Student: How does a binder grip a patch of β-strands where charged arginines sit beside threonines and a few nonpolar side chains? The target is a bacterial head-tail adaptor protein, and the binder is a nanobody, numbered sequentially rather than by an antibody scheme.

Target: MALAAGTLRETVLIEQQQETRNALGETTVAWVPFATRRASVESISYQEQERRKQIGGTGTFVVRCRFVDGITGKMRVKWSSRSDRLLYIASVVERGHRDEHELTCDEKAT

Starting nanobody: QVQLQESGGGLVQAGGSLRLSCAASGSDFSDDAMGWYRQAPGKQREFVAISFLGITHYAGSVKGRFTISRDNAKNTVYLQMNSLEPEDTAVYYCNVERNDKYYWGQGTQVTVSA

Predicted complex (target, then binder):
Amino acid sequence: MALAAGTLRETVLIEQQQETRNALGETTVAWVPFATRRASVESISYQEQERRKQIGGTGTFVVRCRFVDGITGKMRVKWSSRSDRLLYIASVVERGHRDEHELTCDEKAT
Amino acid sequence: QVQLQESGGGLVQAGGSLRLSCAASGSDFSDDAMGWYRQAPGKQREFVAISFLGITHYAGSVKGRFTISRDNAKNTVYLQMNSLEPEDTAVYYCNVERNDKYYWGQGTQVTVSA
């Protein structure tokens, strides 16, 4: 079932890691854009977090957006419309036939 | 199908400014991300700036010095580069994300002399 456009009120940037080498030969990592989406972002209650065995951070969120080809659980969601809060993807679920993604994300304290 | 044409590159002394433009051919791009990347010789292409639905993001190395803007009526994205430094020397590419594909321009050379 496709998401209704009016429910996608947030703007998110999906980021992936890019490895580089510094002058000392050390690997450094930068987060770079992978995709941009309008999305819904909803927090999950403590009871639901325990049922899903989610651990860490300040909370768990479900991000829903139009299908993102190539998205993985190693990426993160930058919540651009909400102070650039960072939500790290824990699971990726495709809904419908390439219609939408549902991302369960953890916000980590830093 | 989507063609991008950068312009505005050139040679400038450190501390100077340049404004890059990128015109996109085709239909309206108002709902698509448009951005700028750069690649110095022997280095990977790196992110510079992106504009999507009124939201902008910048690489840490350019934040506060560069400003991305766009004119949706002209399908054009701009990069205002102030306080340029020699390490900003690179080929600058604009891009558009549309339908899960990235489209790239040919690039424009920016050279910053000490």

Tutor: It has to reckon with both shape and charge. All the structures and outcomes here are computed predictions, not laboratory measurements.

Student: The first step is F52R+Y102H. In the binder, Phe52 of CDR2 rests against target Thr11, Thr36 and Arg37, while Tyr102 of CDR3 hydrogen-bonds to the backbone of target Phe34.

Tutor: This is predicted to be strongly deleterious, so the start remains the running best. No reliable binding arrangement emerges. An arginine beside target Arg37 may be repelled, though either mutation could be responsible.

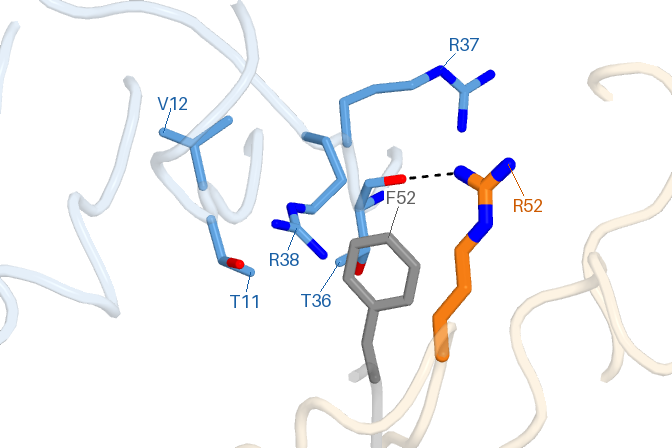
F52R is shown with the old side chain in gray, the new one in orange, and target residues including Thr11, Thr36 and Arg37 in blue. In every panel, a dashed line is a polar contact in that particular model; some don't hold up in repeat predictions, and the text doesn't count them.

Student: What about I50V+E97Q? Ile50 in CDR2 grazes target Pro33 and Thr36. Glu97 in CDR3 touches target Ala35, hydrogen-bonds to Thr36 and its backbone, and forms a salt bridge with Arg37.

Tutor: The pair is predicted to be severely deleterious and is dropped. Its placement is uncertain, but glutamine cannot form that salt bridge, which may be the larger loss.

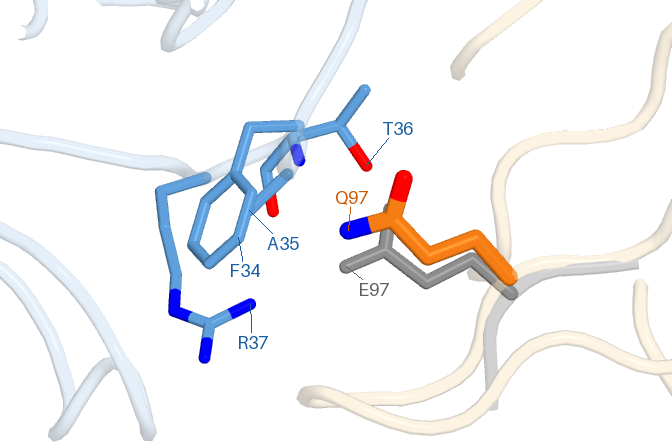
E97Q is overlaid on the earlier design's pose, beside target Ala35, Thr36 and Arg37.

Student: F52H+D100W changes the ring lying against target Thr11, Thr36 and Arg37, along with the CDR3 aspartate that pairs with target Arg37 and Arg66.

Tutor: A strongly deleterious effect is predicted, with no dependable complex. Histidine is smaller and more polar than phenylalanine, and tryptophan adds bulk while removing a charge, so packing and attraction may both suffer.

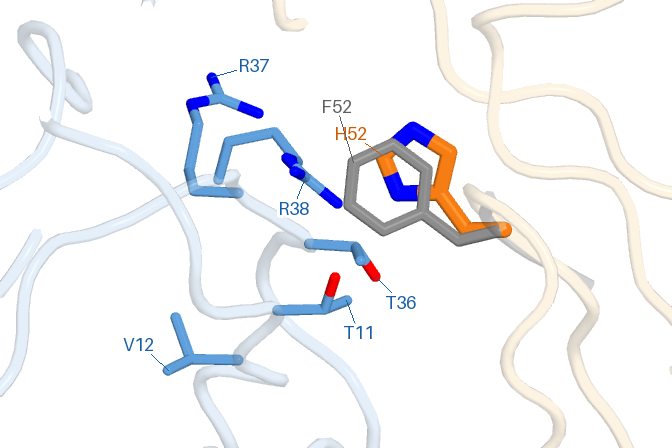
F52H appears with target Thr11, Thr36 and Arg37.

Student: And L53E+E97F? Leu53 in CDR2 leans on target Arg38, and binder Glu97 has its bonds to target Thr36 and Arg37.

Tutor: That is predicted to be highly deleterious, and the binder cannot be placed with confidence. A phenyl ring can make none of Glu97's polar bonds, and a new acid near target Arg38 seemingly cannot compensate.

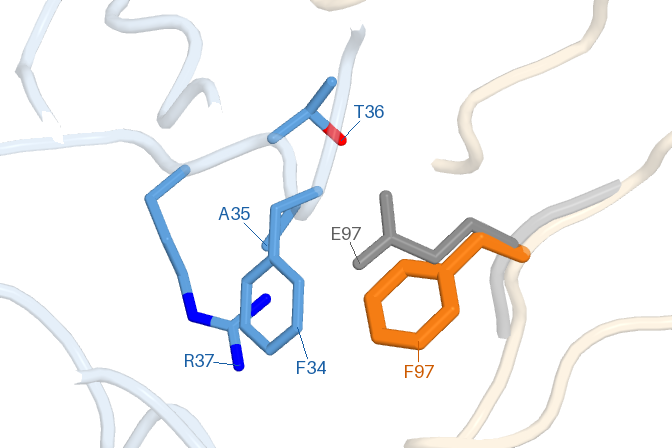
E97F is superimposed on the earlier design's pose, near target Ala35, Thr36 and Arg37.

Student: In H57R+D100E, the CDR2 histidine touches target Leu13 and Lys78 and hydrogen-bonds to Ser80. The aspartate bridges target Arg37 and Arg66.

Tutor: This step is predicted to be neutral, so the start stays. Binder Arg57 pairs with target Asp84 but sits near the like charge of Lys78, while binder Glu100 keeps only the bridge to target Arg66. Gains and losses plausibly cancel.

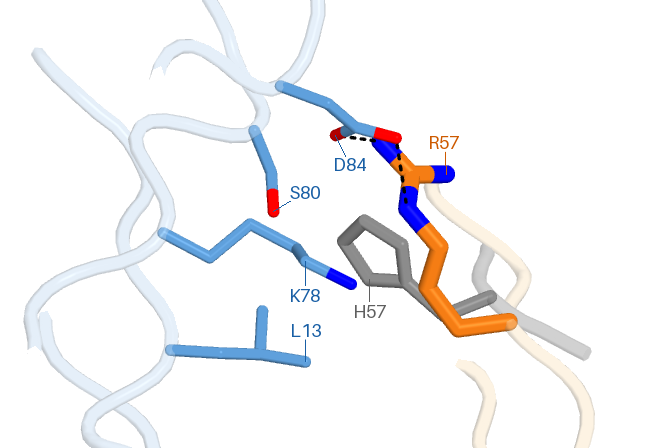
H57R is drawn among target Leu13, Lys78, Ser80 and Asp84.

Student: L53D+D100Y replaces the leucine against target Arg38 and that same bridging aspartate. What happens?

Tutor: It is predicted to be about neutral and is not kept. Binder Asp53 forms a salt bridge with target Arg38 and a hydrogen bond with Thr11, while binder Tyr100 meets target Phe67. These contacts may repay the lost bridges.

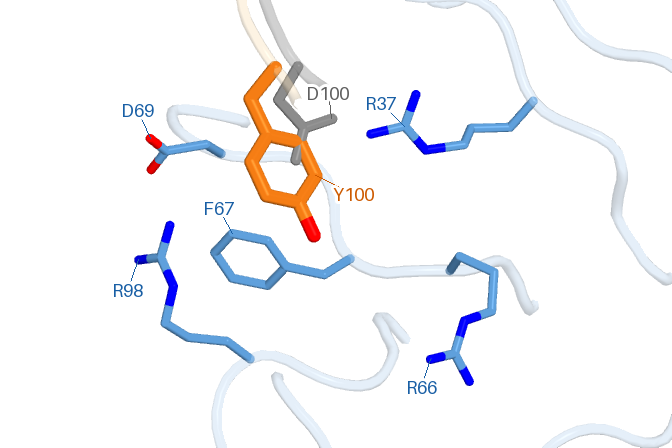
D100Y is shown with target Arg37, Arg66 and Phe67.

Student: Next is I50L+Y102V. The isoleucine only brushes target Pro33 and Thr36, and the tyrosine bonds to the backbone of target Phe34.

Tutor: Together they are predicted to be beneficial, and this becomes the running best. Binder Leu50 settles against target Leu13 and Pro33, while Val102 has no lasting contact with the target. A snugger nonpolar fit may outweigh the lost hydrogen bond, but neither mutation is tested alone.

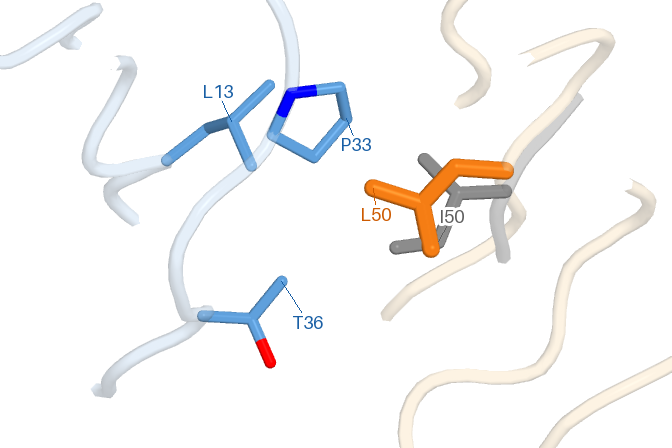
I50L appears beside target Leu13, Pro33 and Thr36.

Student: From there, D31A+F52G? Asp31 in CDR1 forms a salt bridge with target Arg38, and binder Phe52 covers target Thr11, Thr36 and Arg37.

Tutor: The prediction is strongly deleterious, without a trustworthy pose. Removing a charge and a whole ring probably strips away too much, and glycine may also loosen the loop.

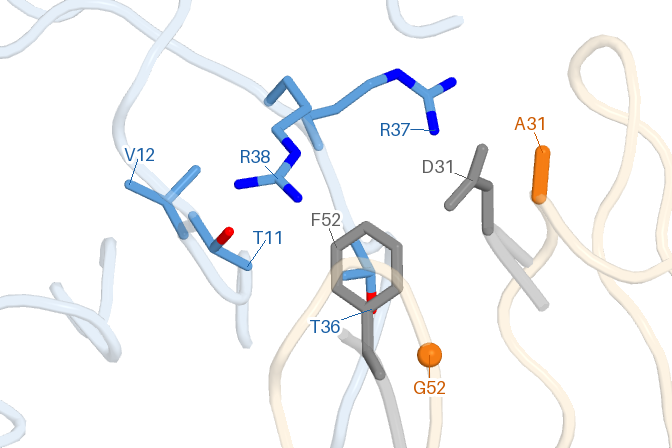
D31A+F52G is shown near target Thr11, Thr36, Arg37 and Arg38.

Student: L50N+F52G combines that same ring removal with a change to the leucine against target Leu13 and Pro33.

Tutor: It too is predicted to be severely deleterious, leaving the arrangement unresolved. The shared glycine is a suspect, although polar asparagine is also an unlikely partner for leucine and proline.

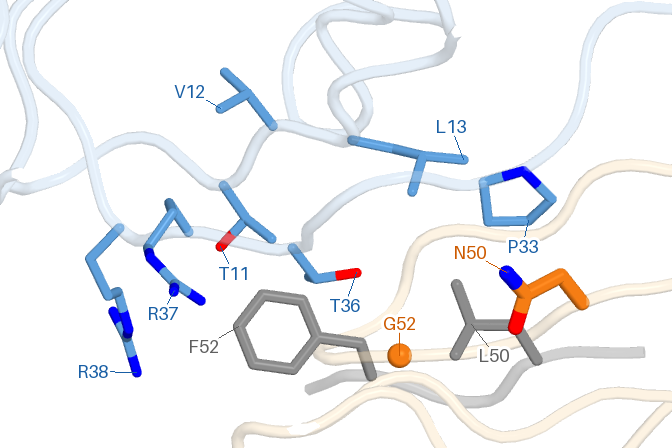
L50N+F52G is drawn with target Thr11, Leu13, Pro33, Thr36 and Arg37.

Student: How about L50Q+E97M? The leucine touches target Leu13 and Pro33, and the glutamate bonds to target Thr36 and Arg37.

Tutor: This is predicted to be highly deleterious, with no credible docking. The chemistry looks reversed: an amide where the target is nonpolar, and a nonpolar chain where it offers hydrogen bonds and charge.

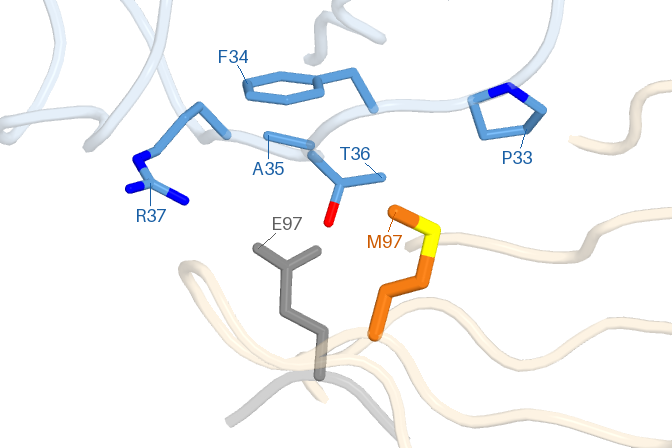
E97M appears with target Ala35, Thr36 and Arg37.

Student: L50I+F52W changes the leucine against target Leu13 and Pro33, and the ring over target Thr11, Thr36 and Arg37.

Tutor: The step is predicted to be beneficial, and both mutations enter the running best. The restored Ile50 keeps only target Pro33, but binder Trp52 holds the old ring's contacts and reaches target Leu13. Binder Glu97 and Asp100 gain packing against target Thr36 and Arg37, respectively. These gains may outweigh the loss of binder Leu53's contact with target Arg38, Ile55's with Thr11, and His57's hydrogen bond to Ser80.

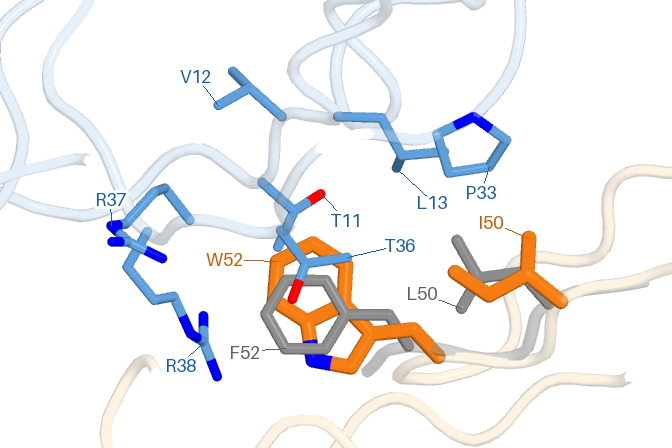
L50I+F52W is shown against target Thr11, Leu13, Pro33, Thr36 and Arg37.

Student: Then I50F+D100N? Binder Ile50 touches target Pro33, while the aspartate lies along target Arg37 and pairs with it and Arg66.

Tutor: That is predicted to be strongly deleterious. Binder Phe50 contacts target Leu13, Pro33 and Thr36, but binder Trp52 loses its packing with Leu13, and Glu97 with Thr36. Binder Asn100 hydrogen-bonds to target Arg37, with no salt bridges. Crowding and lost charge could both contribute.

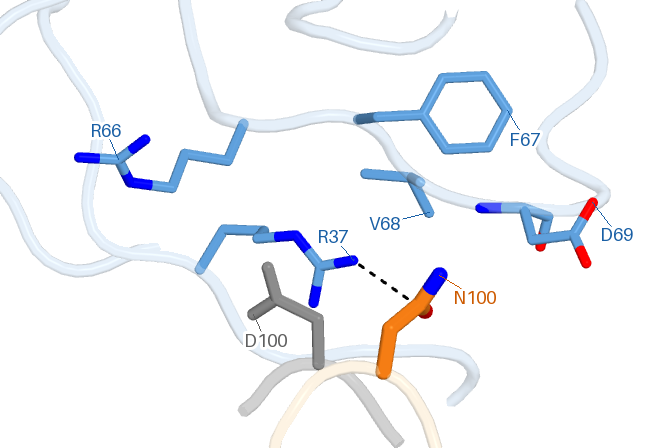
D100N is drawn beside target Arg37, Arg66 and Phe67.

Student: In A33N+H57W, the CDR1 alanine sits against target Thr36, and the histidine now hydrogen-bonds to target Lys78.

Tutor: The pair is predicted to be deleterious, though less severely. Binder Asn33 hydrogen-bonds to target Thr36, and binder Trp57 touches target Leu13 and Thr36. Neighboring contacts shift, and binder Glu97 loses its bond to the Thr36 backbone. The larger side chains may disturb an existing fit.

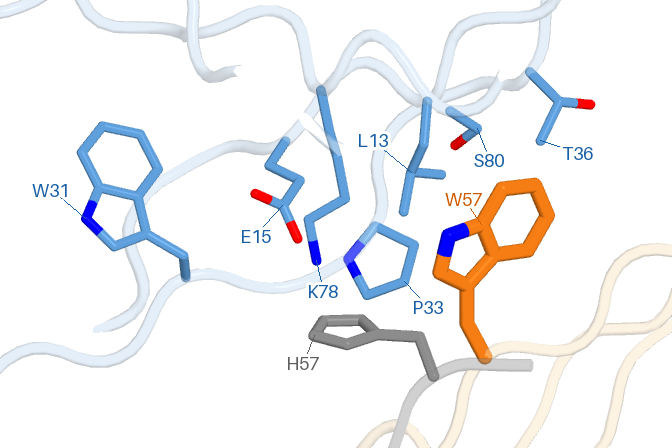
H57W appears among target Leu13, Thr36, Lys78 and Ser80.

Student: What of L53Y+H57R? Here the leucine only skims target Thr11 and Arg38, and the histidine bonds to target Lys78.

Tutor: A neutral result is predicted, leaving the running best unchanged. Binder Tyr53 lies against target Thr11 and Arg38, and binder Trp52 also reaches Arg38. The new arginine again pairs with target Asp84 close to Lys78, where repulsion may offset the gains.

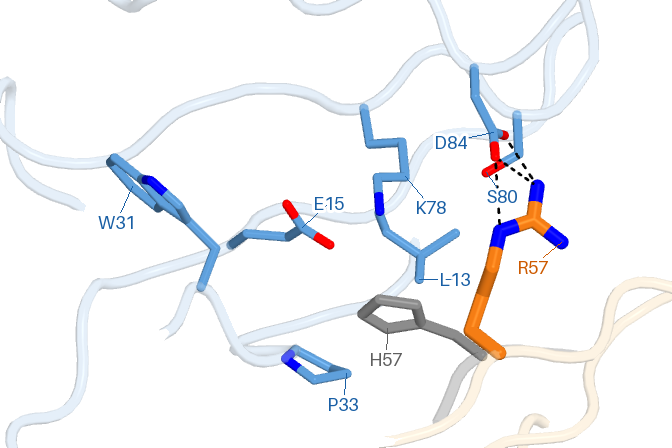
H57R is shown near target Leu13, Lys78 and Asp84.

Student: W52H+D100Y alters the ring spanning target Thr11, Leu13, Thr36 and Arg37, and the acid paired with target Arg37 and Arg66.

Tutor: It is predicted to be severely deleterious, and no convincing complex results. Tyr100 appears earlier in a neutral binder, which casts suspicion on His52, but that variant also has Asp53 as possible compensation.

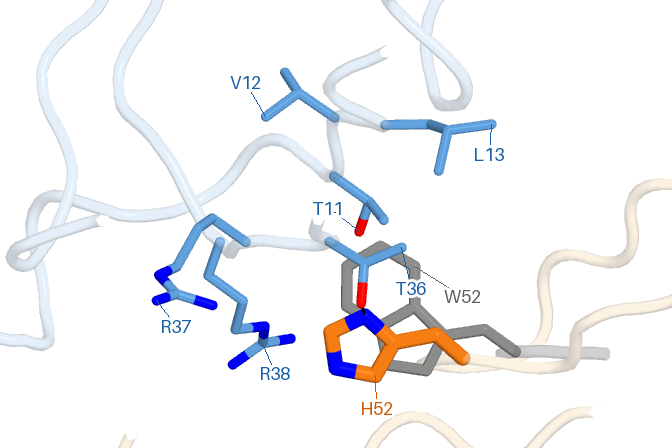
W52H is drawn with target Thr11, Leu13, Thr36 and Arg37.

Student: And I50N+D100N, changing the isoleucine on target Pro33 and that same acid?

Tutor: This is predicted to be strongly deleterious, with a pose too uncertain to read. The amides presumably sacrifice nonpolar contact and charge pairing at once.

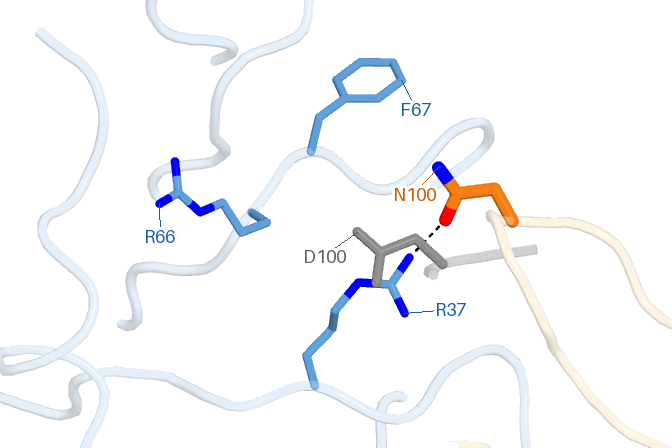
D100N appears near target Arg37, Arg66 and Phe67.

Student: Consider W52Y+I55Y. The tryptophan covers target Thr11, Leu13, Thr36 and Arg37, and Ile55 in CDR2 touches target Ser80.

Tutor: The combination is predicted to be beneficial and becomes the running best. Binder Tyr52 gives up target Leu13, keeps the other contacts and hydrogen-bonds to the backbone of target Arg38. Binder Tyr55 spreads over target Thr11, Ser80 and Ser81. Binder Ile50 now reaches target Leu13, and Leu53 meets target Thr11 and Arg38, though binder Glu97 and Asp100 lose some packing. Rings bearing hydroxyls may suit this partly polar surface, but the credit cannot be divided.

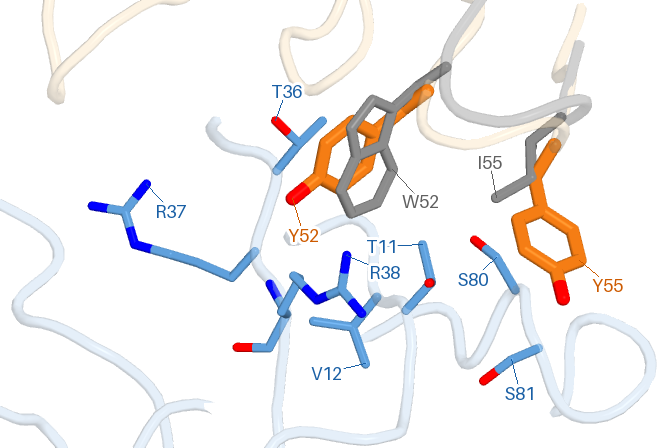
W52Y+I55Y is shown with target Thr11, Thr36, Arg37, Arg38, Ser80 and Ser81.

Student: A33H+Y55Q replaces the alanine against target Thr36 and the tyrosine across target Thr11, Ser80 and Ser81.

Tutor: That is predicted to be highly deleterious, with no reliable placement. Histidine may crowd target Thr36, while glutamine lacks the ring's broad face.

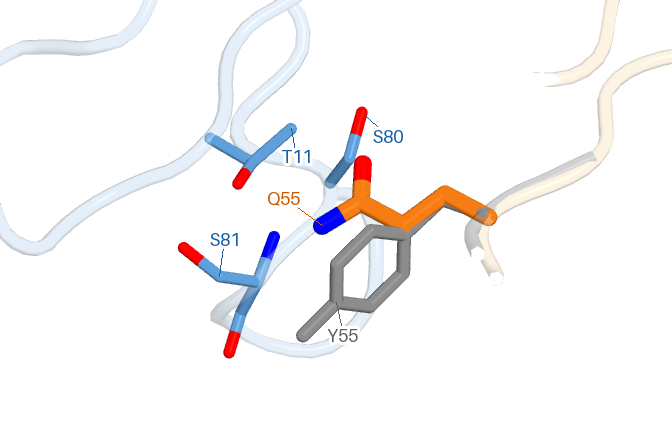
Y55Q is laid onto the earlier design's pose, beside target Thr11, Ser80 and Ser81.

Student: Which design is best overall?

Tutor: The one from the W52Y+I55Y step. It differs from the start by F52Y+I55Y+Y102V, a combination predicted to be strongly beneficial, and its interface is modelled with confidence.

Final nanobody: QVQLQESGGGLVQAGGSLRLSCAASGSDFSDDAMGWYRQAPGKQREFVAISYLGYTHYAGSVKGRFTISRDNAKNTVYLQMNSLEPEDTAVYYCNVERNDKVYWGQGTQVTVSA

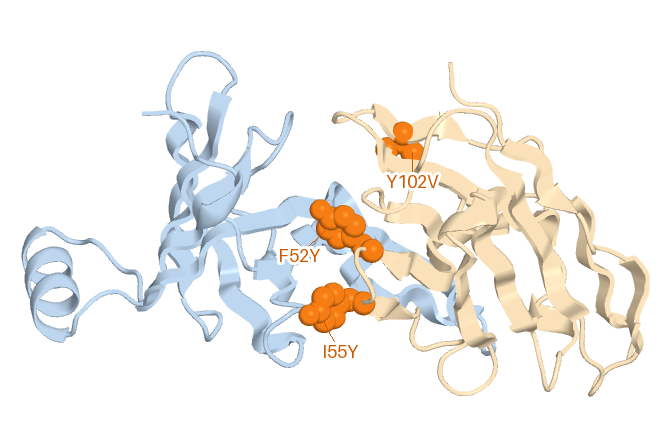
The whole final complex shows the target in pale blue and the binder in pale orange, with side chains that differ from the start as orange spheres.

Student: So what does this target want from a binder?

Tutor: The predictions favor a large aromatic at binder position 52, over target Thr11, Thr36 and Arg37, with the best result pairing tyrosines at 52 and 55. They favor isoleucine or leucine at 50, facing target Leu13 and Pro33, and glutamate at 97, bonding to target Thr36 and Arg37. Binder Asp100 adds a salt bridge to Arg37, although it, Leu53 and His57 can each be replaced in some neutral combinations. The binder's framework contributes too, with Phe47 against target Val32 and Pro33, and Gln44 and Arg45 meeting target Gln18.

Since mutations come in pairs, the warnings are inferences. The predictions argue against glycine, histidine or arginine at binder position 52, amides or phenylalanine at 50, removing the charge at 97, and enlarging Ala33 beside target Thr36.